Interviewer: The target is a ferredoxin, with this sequence: MGKARYKIKVDEATCIGCGACASECPENWELKETGEGYKGHPKASVISEEDLEKNKAAESICPVQAIKISKA

The starting binder is a nanobody of 120 residues: ELQLVESGGGLVQAGGSLTVSCAASGRTSSINSMGWSRQAPGKERELVAGIVPYYPISYADTVKGRFTISRDNAKNTLYLQMNSLKPEDTAMYYCAALLKSGYRNYPLYWGQGTQVTVSG

In silico complex, binder last:
């Protein structure tokens, strides 16, 4: 069984910069300055299976569903 | 429950100034972050400015240096001072607030919006 890896994408256009993801998972989530204001940004955009649960919590808490996590 | 009511929109000439306000009522002590977004006809809603705890205030590049967001916690009111207005700023301006209602419970509330129209 190989190590599962997952990729994280943020739809920056949909993101409203509310900070819920960073509050839920400060280990891997922060607000990053962009030309469209602060947007949610994962510190690591490729993660292992052991980090999946806390990153899915950030995905599920996003009030505008701007976060997508998929198998890499 | 949280209610957000925007006001202060109107018609203004290019180069002019306008302040829009957002009055919050209800569970205001649970507000975590607040911000302004806008939607022009035929366009998607876009973030304008936001206040998030422990982060510097953020602005979209298109409004930096012209718009100032501020929050009066005693009055539970969010402000957007808009200077040097351009026709491209014409949009419905929406206030948003994120509550911290409990464990993993961060509901988002929107106001109904206030129209800003910049002519010239």
């Amino acid at each position: 069984m190989g190590k599962a890896r997952y990729k994280i994408k943020v739809d920056e256009a949909t993101c409203i910069g509310c900070g819920a993801c960073a509050s839920e998972c400060p280990e891997n989530w922060e607000l990053k300055e962009t030309g469209e204001g602060y947007k949610g940004h994962p510190k690591a955009s490729v993660i292992s299976e052991e980090d999946l649960e806390k990153n899915k919590a950030a995905e599920s808490i996003c009030p505008v569903q701007a976060i997508k996590i998929s198998k890499a | 429950e949280l209610q957000l009511v925007e006001s202060g929109g109107g018609l203004v000439q290019a180069g002019g100034s306008l302040t829009v306000s957002c009055a919050a009522s209800g569970r205001t002590s649970s507000i975590n972050s607040m911000g302004w977004s806008r939607q022009a006809p035929g366009k998607e809603r876009e973030l304008v400015a936001g206040i998030v705890p422990y982060y510097p205030i953020s602005y979209a590049d298109t409004v930096k240096g012209r718009f100032t967001i501020s929050r009066d916690n005693a009055k539970n009111t969010l402000y957007l001072q808009m200077n040097s207005l351009k026709p491209e700023d014409t949009a419905m301006y929406y206030c948003a607030a994120l509550l911290k209602s409990g464990y993993r419970n961060y509901p988002l509330y929107w106001g109904q919006g206030t129209q800003v129209t910049v002519s010239g």

Where do they meet?

Designer: The binder's CDRs and part of its framework cover the target loop from Ile16 to Gly19, the helix after it, the stretch from Leu31 to Tyr38, and a patch around Ile61 and Pro63. Numbering is sequential along each chain, with no antibody scheme. All structures and binding outcomes here are computed rather than measured.

Interviewer: Binder Pro56, in CDR2, only grazes target Tyr38. What does P56V do?

Designer: It is predicted to destabilize the complex severely. The variant has no reliable pose, so its contacts are unknown. Proline restricts the backbone, and it may help hold CDR2 in shape.

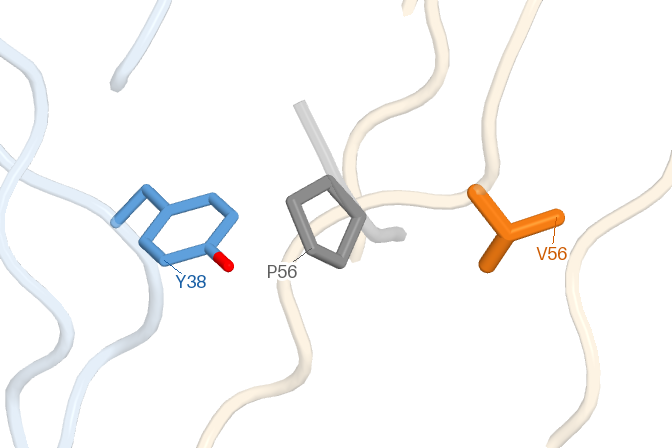
P56V overlaid on the incumbent's pose, with the old side chain gray, the new one orange and target Tyr38 blue. Here and below, any dashes link polar atoms that lie close in one sampled model; the description keeps to bonds found in a majority of the models.

Interviewer: Binder Ser58, also in CDR2, lies against target Gly37 and Tyr38. What about S58D?

Designer: Predicted affinity decreases sharply, and the binding pose becomes uncertain. Aspartate would bring negative charge toward the target backbone and the acidic target Glu33, which may be unwelcome.

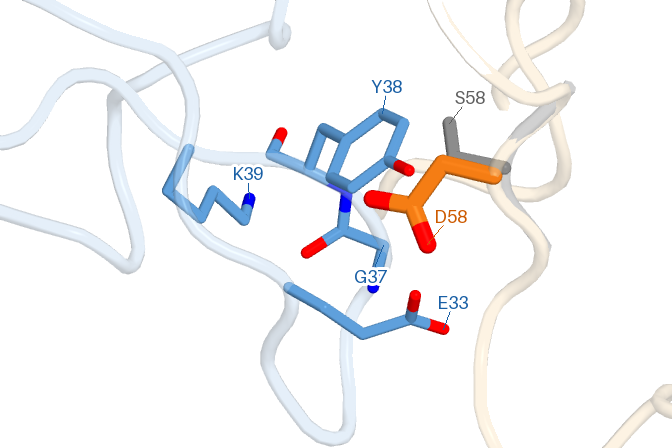
S58D overlaid on the incumbent's pose, near target Glu33, Gly37, Tyr38 and Lys39.

Interviewer: And S58A, at that same contact with target Gly37 and Tyr38?

Designer: This is expected to be a far weaker binder, again without a dependable pose. Alanine is small and uncharged, so the simplest inference from both mutations is that serine's neutral hydroxyl matters.

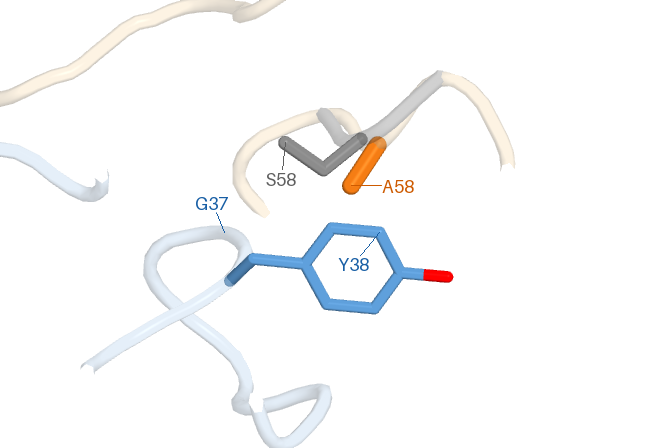
S58A overlaid on the incumbent's pose, beside target Gly37 and Tyr38.

Interviewer: In CDR3, binder Arg104 rests against target Glu24 and forms a salt bridge with it. How does R104M fare?

Designer: Predicted affinity is essentially unchanged, and the starting design remains the incumbent, the best so far. Methionine gives up the salt bridge but touches target Glu24 and Ala57. The added nonpolar contact may offset the lost charge pair.

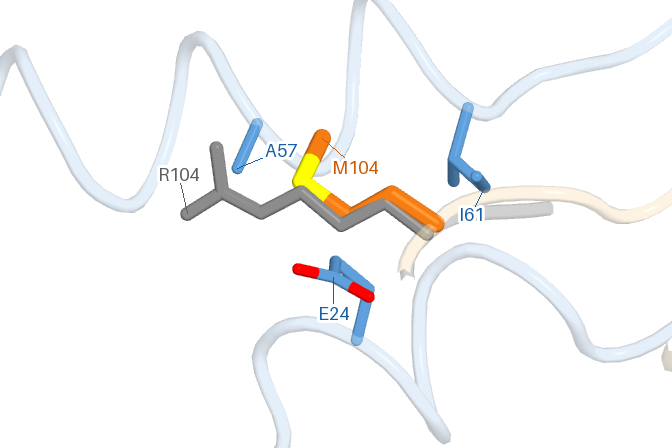
R104M with target Glu24, Ala57 and Ile61.

Interviewer: Binder Val52, in CDR2, sits against target Cys18 and Leu31. What happens with V52L?

Designer: The mutation is predicted to destabilize the complex greatly, leaving no trustworthy pose. Leucine is still hydrophobic but reaches farther, which suggests there is little spare room here.

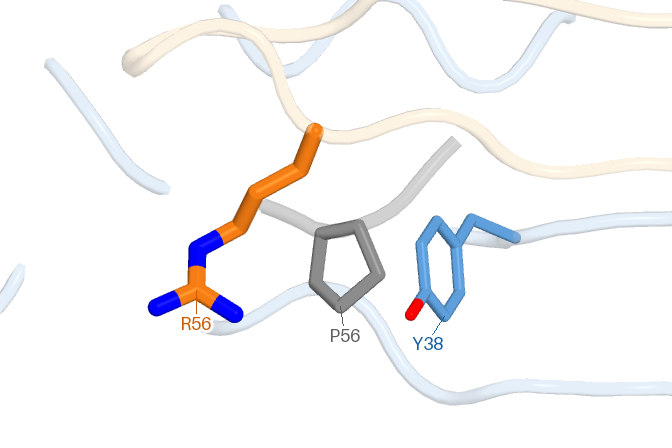
P56R overlaid on the incumbent's pose, beside target Tyr38.

Interviewer: And P56R, which replaces the binder proline that grazes target Tyr38?

Designer: That variant precedes V52L, and is expected to bind far more weakly than the same incumbent, with no settled pose. Arginine and valine have little in common, so their shared outcome points to the loss of proline's ring.

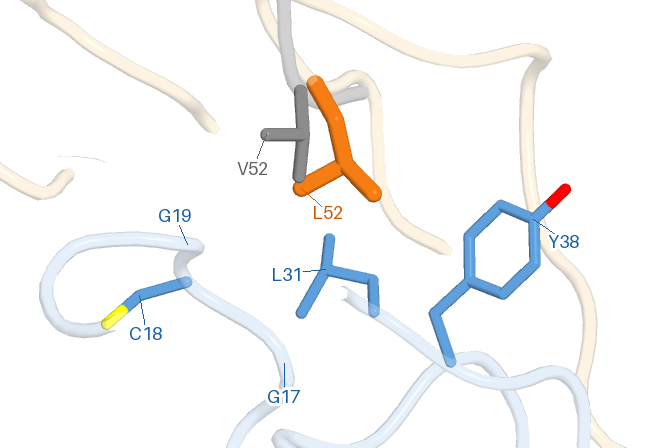
V52L overlaid on the incumbent's pose, among target Gly17, Cys18, Gly19, Leu31 and Tyr38.

Interviewer: Binder Asn32, in CDR1, makes only glancing contact with target Cys18. What does N32D bring?

Designer: Predicted affinity increases, and this variant becomes the incumbent, so N32D is carried forward. Binder Asp32 has no persistent contact with the target, so the contacts don't explain the gain. An effect on the shape of CDR1 is one possibility.

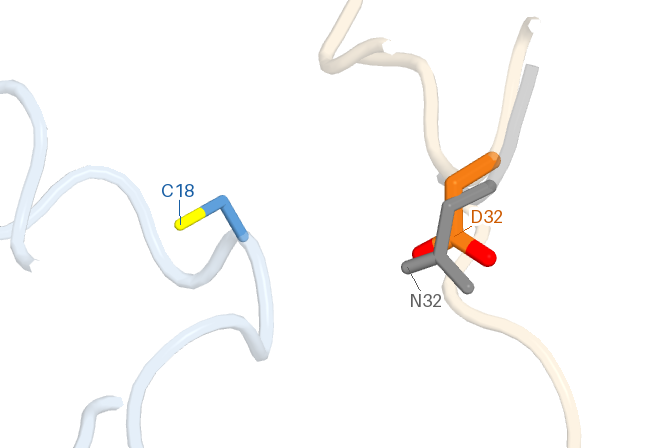
N32D near target Cys18.

Interviewer: Binder Leu98, in CDR3, leans on target Cys18 and Ala20. How about L98F?

Designer: It is predicted to destabilize the complex markedly, and the binder can't be placed with confidence. Phenylalanine keeps the nonpolar character, but its broad, rigid ring may be too large to sit against this part of the target.

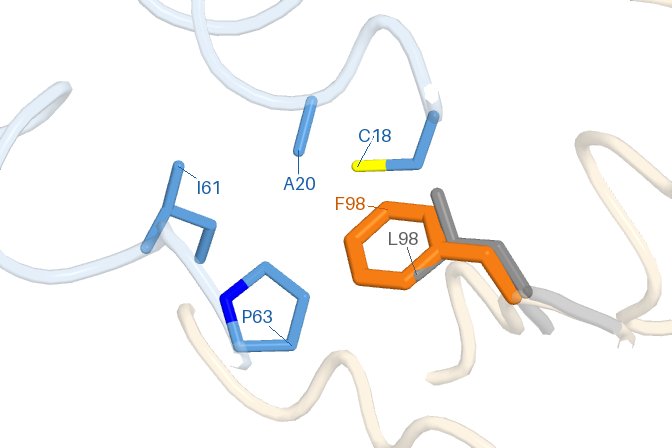
L98F with target Cys18, Ala20, Ile61 and Pro63.

Interviewer: Binder Pro53, in CDR2, has no lasting contact with the target. What follows from P53R?

Designer: A large decrease in predicted affinity, with no convincing pose. There is no direct contact to lose, so the effect may be indirect: this proline could position binder Val52 and Tyr55, which both meet target Leu31.

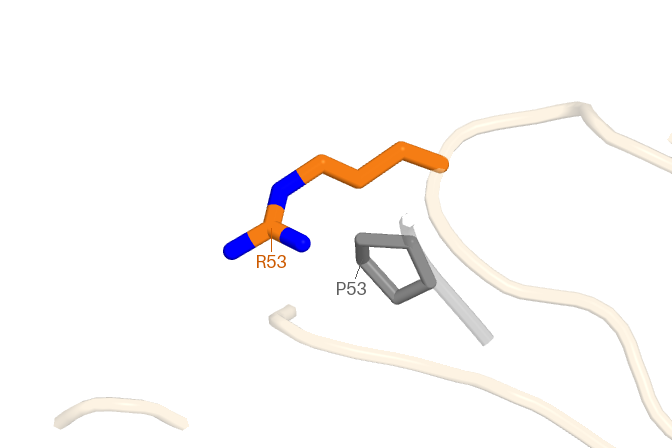
P53R overlaid on the incumbent's pose, with no target residue close enough to draw.

Interviewer: Binder Leu108, in CDR3, nestles against target Ile16 and Pro63. What does L108M do?

Designer: The variant is expected to be a much weaker binder, and its pose is unresolved. Methionine is similar in size but unbranched and more flexible. Leucine's branched tip probably fits this nonpolar patch more closely.

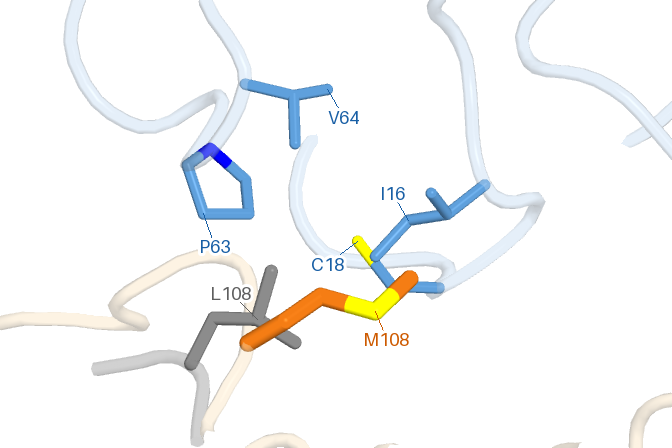
L108M overlaid on the incumbent's pose, near target Ile16, Cys18, Pro63 and Val64.

Interviewer: P53R/S101L pairs mutations in CDR2 and CDR3, where neither original residue steadily touches the target. What is the result?

Designer: Predicted affinity decreases, so the incumbent stays. Neither new side chain settles on the target, and binder Arg104 loses its packing against target Glu24. The setback is milder than with P53R alone, so S101L may compensate in part, though no contact shows how.

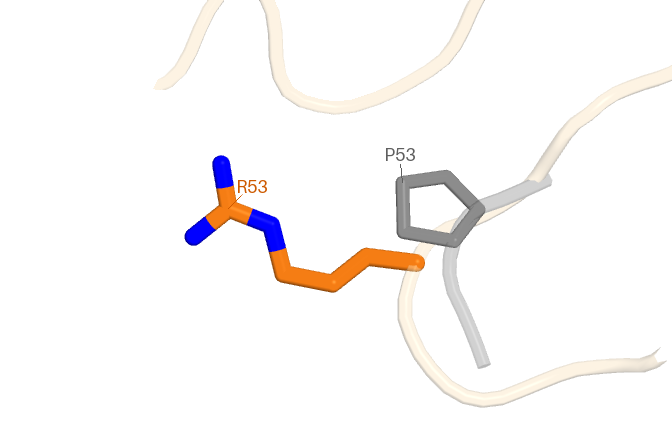
The P53R mutation of P53R/S101L, with no target residue close enough to draw.

Interviewer: Back at binder Val52, against target Cys18 and Leu31, what about V52H?

Designer: Histidine there is predicted to destabilize the complex severely, and no reliable pose emerges. It is both larger and more polar than valine. Since nonpolar leucine also fares badly, excess size is the likelier common cause.

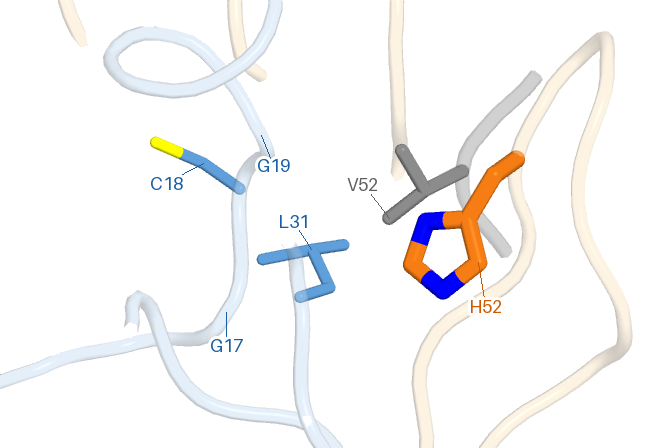
V52H overlaid on the incumbent's pose, among target Gly17, Cys18, Gly19 and Leu31.

Interviewer: In the current incumbent, binder Ser58 touches target Tyr38 and hydrogen-bonds to its backbone. How does S58D fare on this background?

Designer: Predicted affinity again decreases steeply, and the new contacts can't be read with confidence. Serine's hydroxyl can both donate and accept a hydrogen bond, whereas charged aspartate only accepts and alanine's side chain does neither. That may explain why neither substitutes for it.

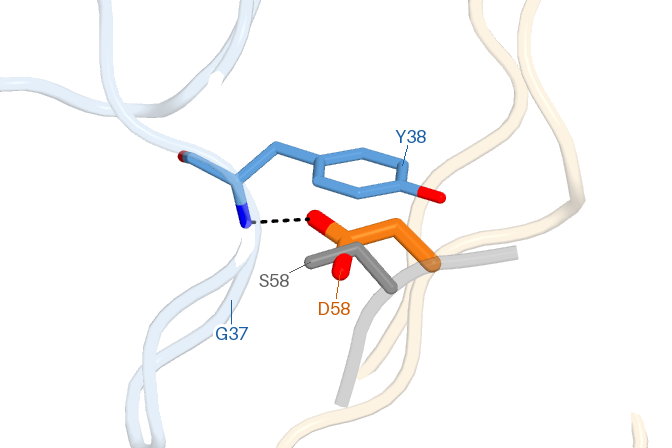
S58D beside target Gly37 and Tyr38.

Interviewer: What about L98Y, where the binder's leucine meets target Cys18 and Ala20?

Designer: A far weaker binder is expected, with no well-defined pose. Tyrosine shares phenylalanine's ring and adds a hydroxyl, so the matching outcome strengthens the suspicion that aromatic bulk doesn't fit here.

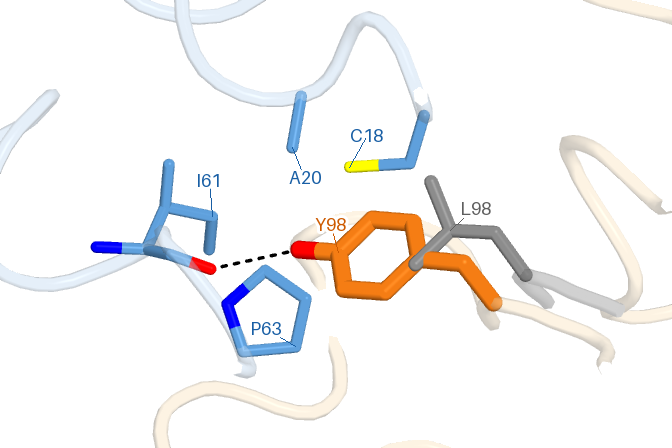
L98Y with target Cys18, Ala20, Ile61 and Pro63.

Interviewer: V52E/L98M changes binder residues that share target Cys18, with Val52 also touching target Leu31 and Leu98 target Ala20. What happens?

Designer: Together they are predicted to destabilize the complex greatly, and the pose is uncertain. Glutamate would put a longer, charged side chain into a nonpolar contact, which is a plausible cause. Neither mutation appears alone, though, so the loss can't be assigned to either.

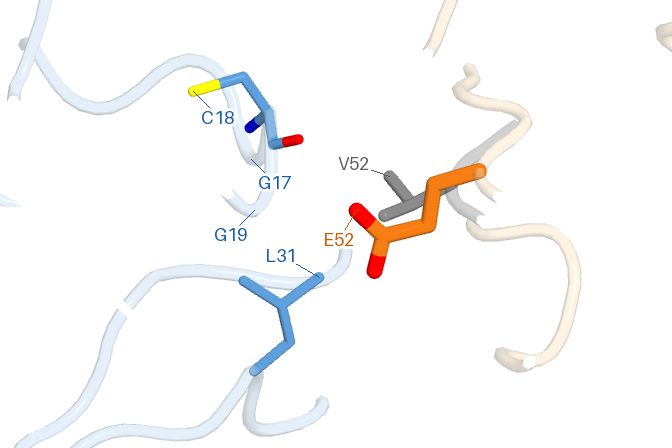
The V52E mutation of V52E/L98M overlaid on the incumbent's pose, near target Gly17, Cys18, Gly19 and Leu31.

Interviewer: With N32D present, binder Pro56 rests more fully on target Tyr38. What does P56V do here?

Designer: Predicted affinity decreases by a wide margin, with no credible pose. Valine is close to proline in size, but it probably reproduces neither the backbone constraint nor the fit of proline's ring against the target tyrosine.

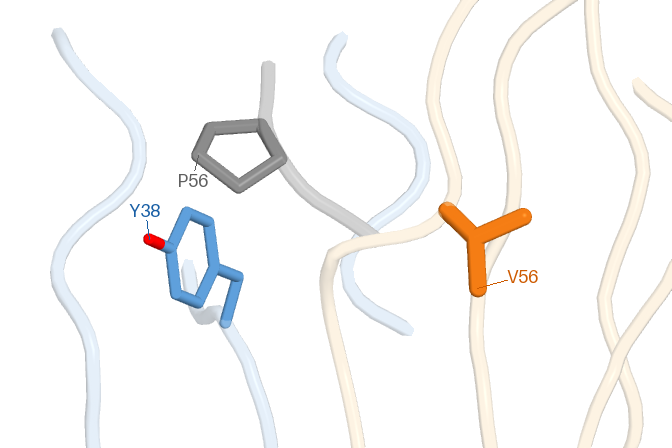
P56V overlaid on the pose of the N32D incumbent, beside target Tyr38.

Interviewer: Consider L98V/Y106F, both in CDR3. Binder Leu98 contacts target Cys18 and Ala20, while binder Tyr106 now lies across target Ala20, Ser23 and Ile61. How does the pair do?

Designer: It is predicted to stabilize the complex, and both mutations join N32D in the new incumbent. Binder Val98 keeps target Cys18 but no longer reaches Ala20, and binder Phe106 touches the same residues as the tyrosine. Elsewhere, binder Leu47 loses contact with target Gly37. The smaller valine may relieve crowding, but this variant alone can't separate the two mutations.

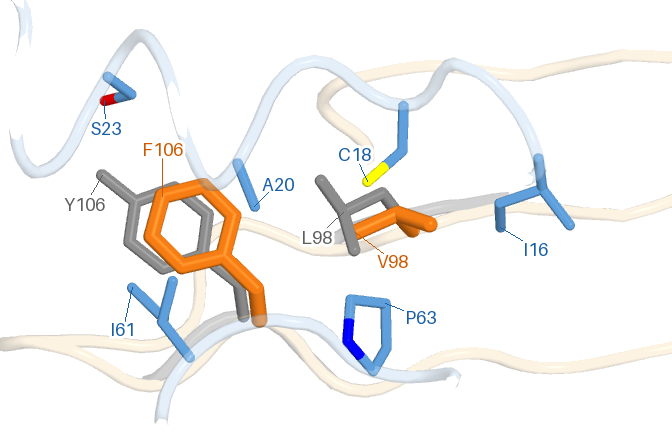
L98V/Y106F with target Ile16, Cys18, Ala20, Ser23, Ile61 and Pro63.

Interviewer: F106Y returns the hydroxyl to that binder ring, which rests on target Ala20, Ser23 and Ile61. What is the effect?

Designer: The variant is expected to be a stronger binder and takes over as the incumbent. Binder Tyr106 stays against target Ala20 and Ile61 and now hydrogen-bonds to target Ser23 and Glu24. Binder Arg104 also gains a salt bridge with target Glu53. Tyrosine seems suited to this mixed surface, offering a ring to the nonpolar residues and a hydroxyl to the polar ones.

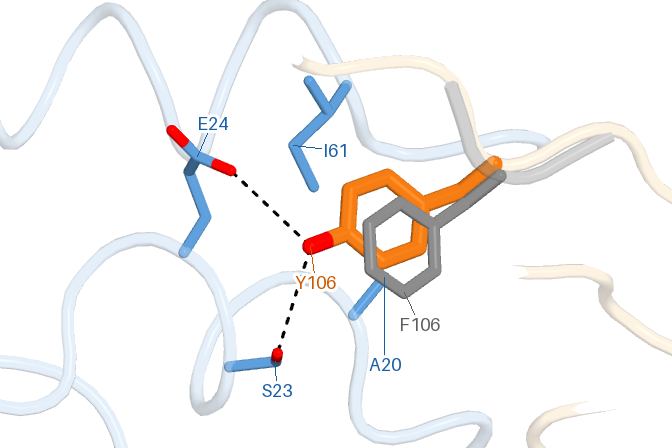
F106Y with target Ala20, Ser23, Glu24 and Ile61.

Interviewer: Which design ranks highest overall?

Designer: That one, N32D/L98V relative to the start, with a far higher predicted affinity than the starting design. Its sequence is: ELQLVESGGGLVQAGGSLTVSCAASGRTSSIDSMGWSRQAPGKERELVAGIVPYYPISYADTVKGRFTISRDNAKNTLYLQMNSLKPEDTAMYYCAAVLKSGYRNYPLYWGQGTQVTVSG

With tyrosine restored, it differs from the N32D incumbent only by L98V, which isolates that mutation as favorable. Valine may let CDR3 settle so that binder Tyr106 can form hydrogen bonds it lacks alongside leucine. The interface is predicted with confidence, though real binding remains unknown.

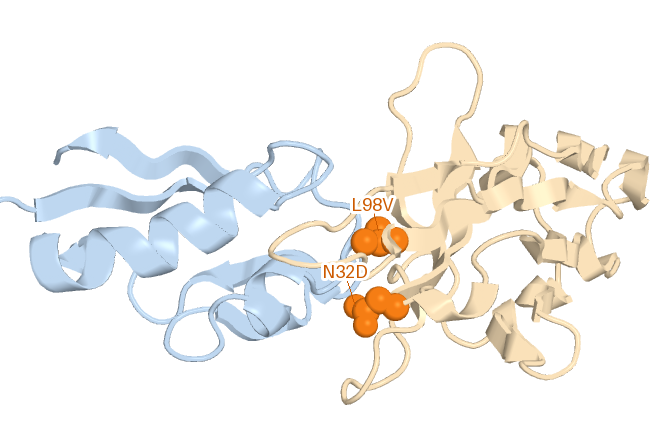
The whole final complex, with the target pale blue, the binder pale orange and the side chains from N32D/L98V as orange spheres.

Interviewer: So what does this target want from a binder?

Designer: The predictions favor compact nonpolar side chains around target Cys18, with valine at binder positions 52 and 98, while binder Ser33 hydrogen-bonds to the cysteine's backbone. Target Ile16 is covered by binder Leu47, Trp110 and Leu108, the last also reaching target Pro63.

In the binder's CDR2, they favor keeping Pro53 and Pro56, probably for loop shape, and Ser58 for its hydrogen bond to the backbone of target Tyr38. Binder Tyr55 holds target Leu31, and the framework's Ala60, Asp61 and Lys64 meet target Glu36, Gly35 and Glu33 respectively, though no variant probes these.

Along the target's helices, tyrosine is preferred to phenylalanine at binder position 106. Binder Arg104 pairs with target Glu24 and Glu53, although methionine does about as well on the starting background. Aspartate is favored at binder position 32 despite having no steady contact.

The predictions argue against larger side chains at binder position 52, aromatic rings at 98, methionine at 108, and replacing Ser58 or either CDR2 proline. At the nonpolar center of this site, they favor a close fit over added bulk.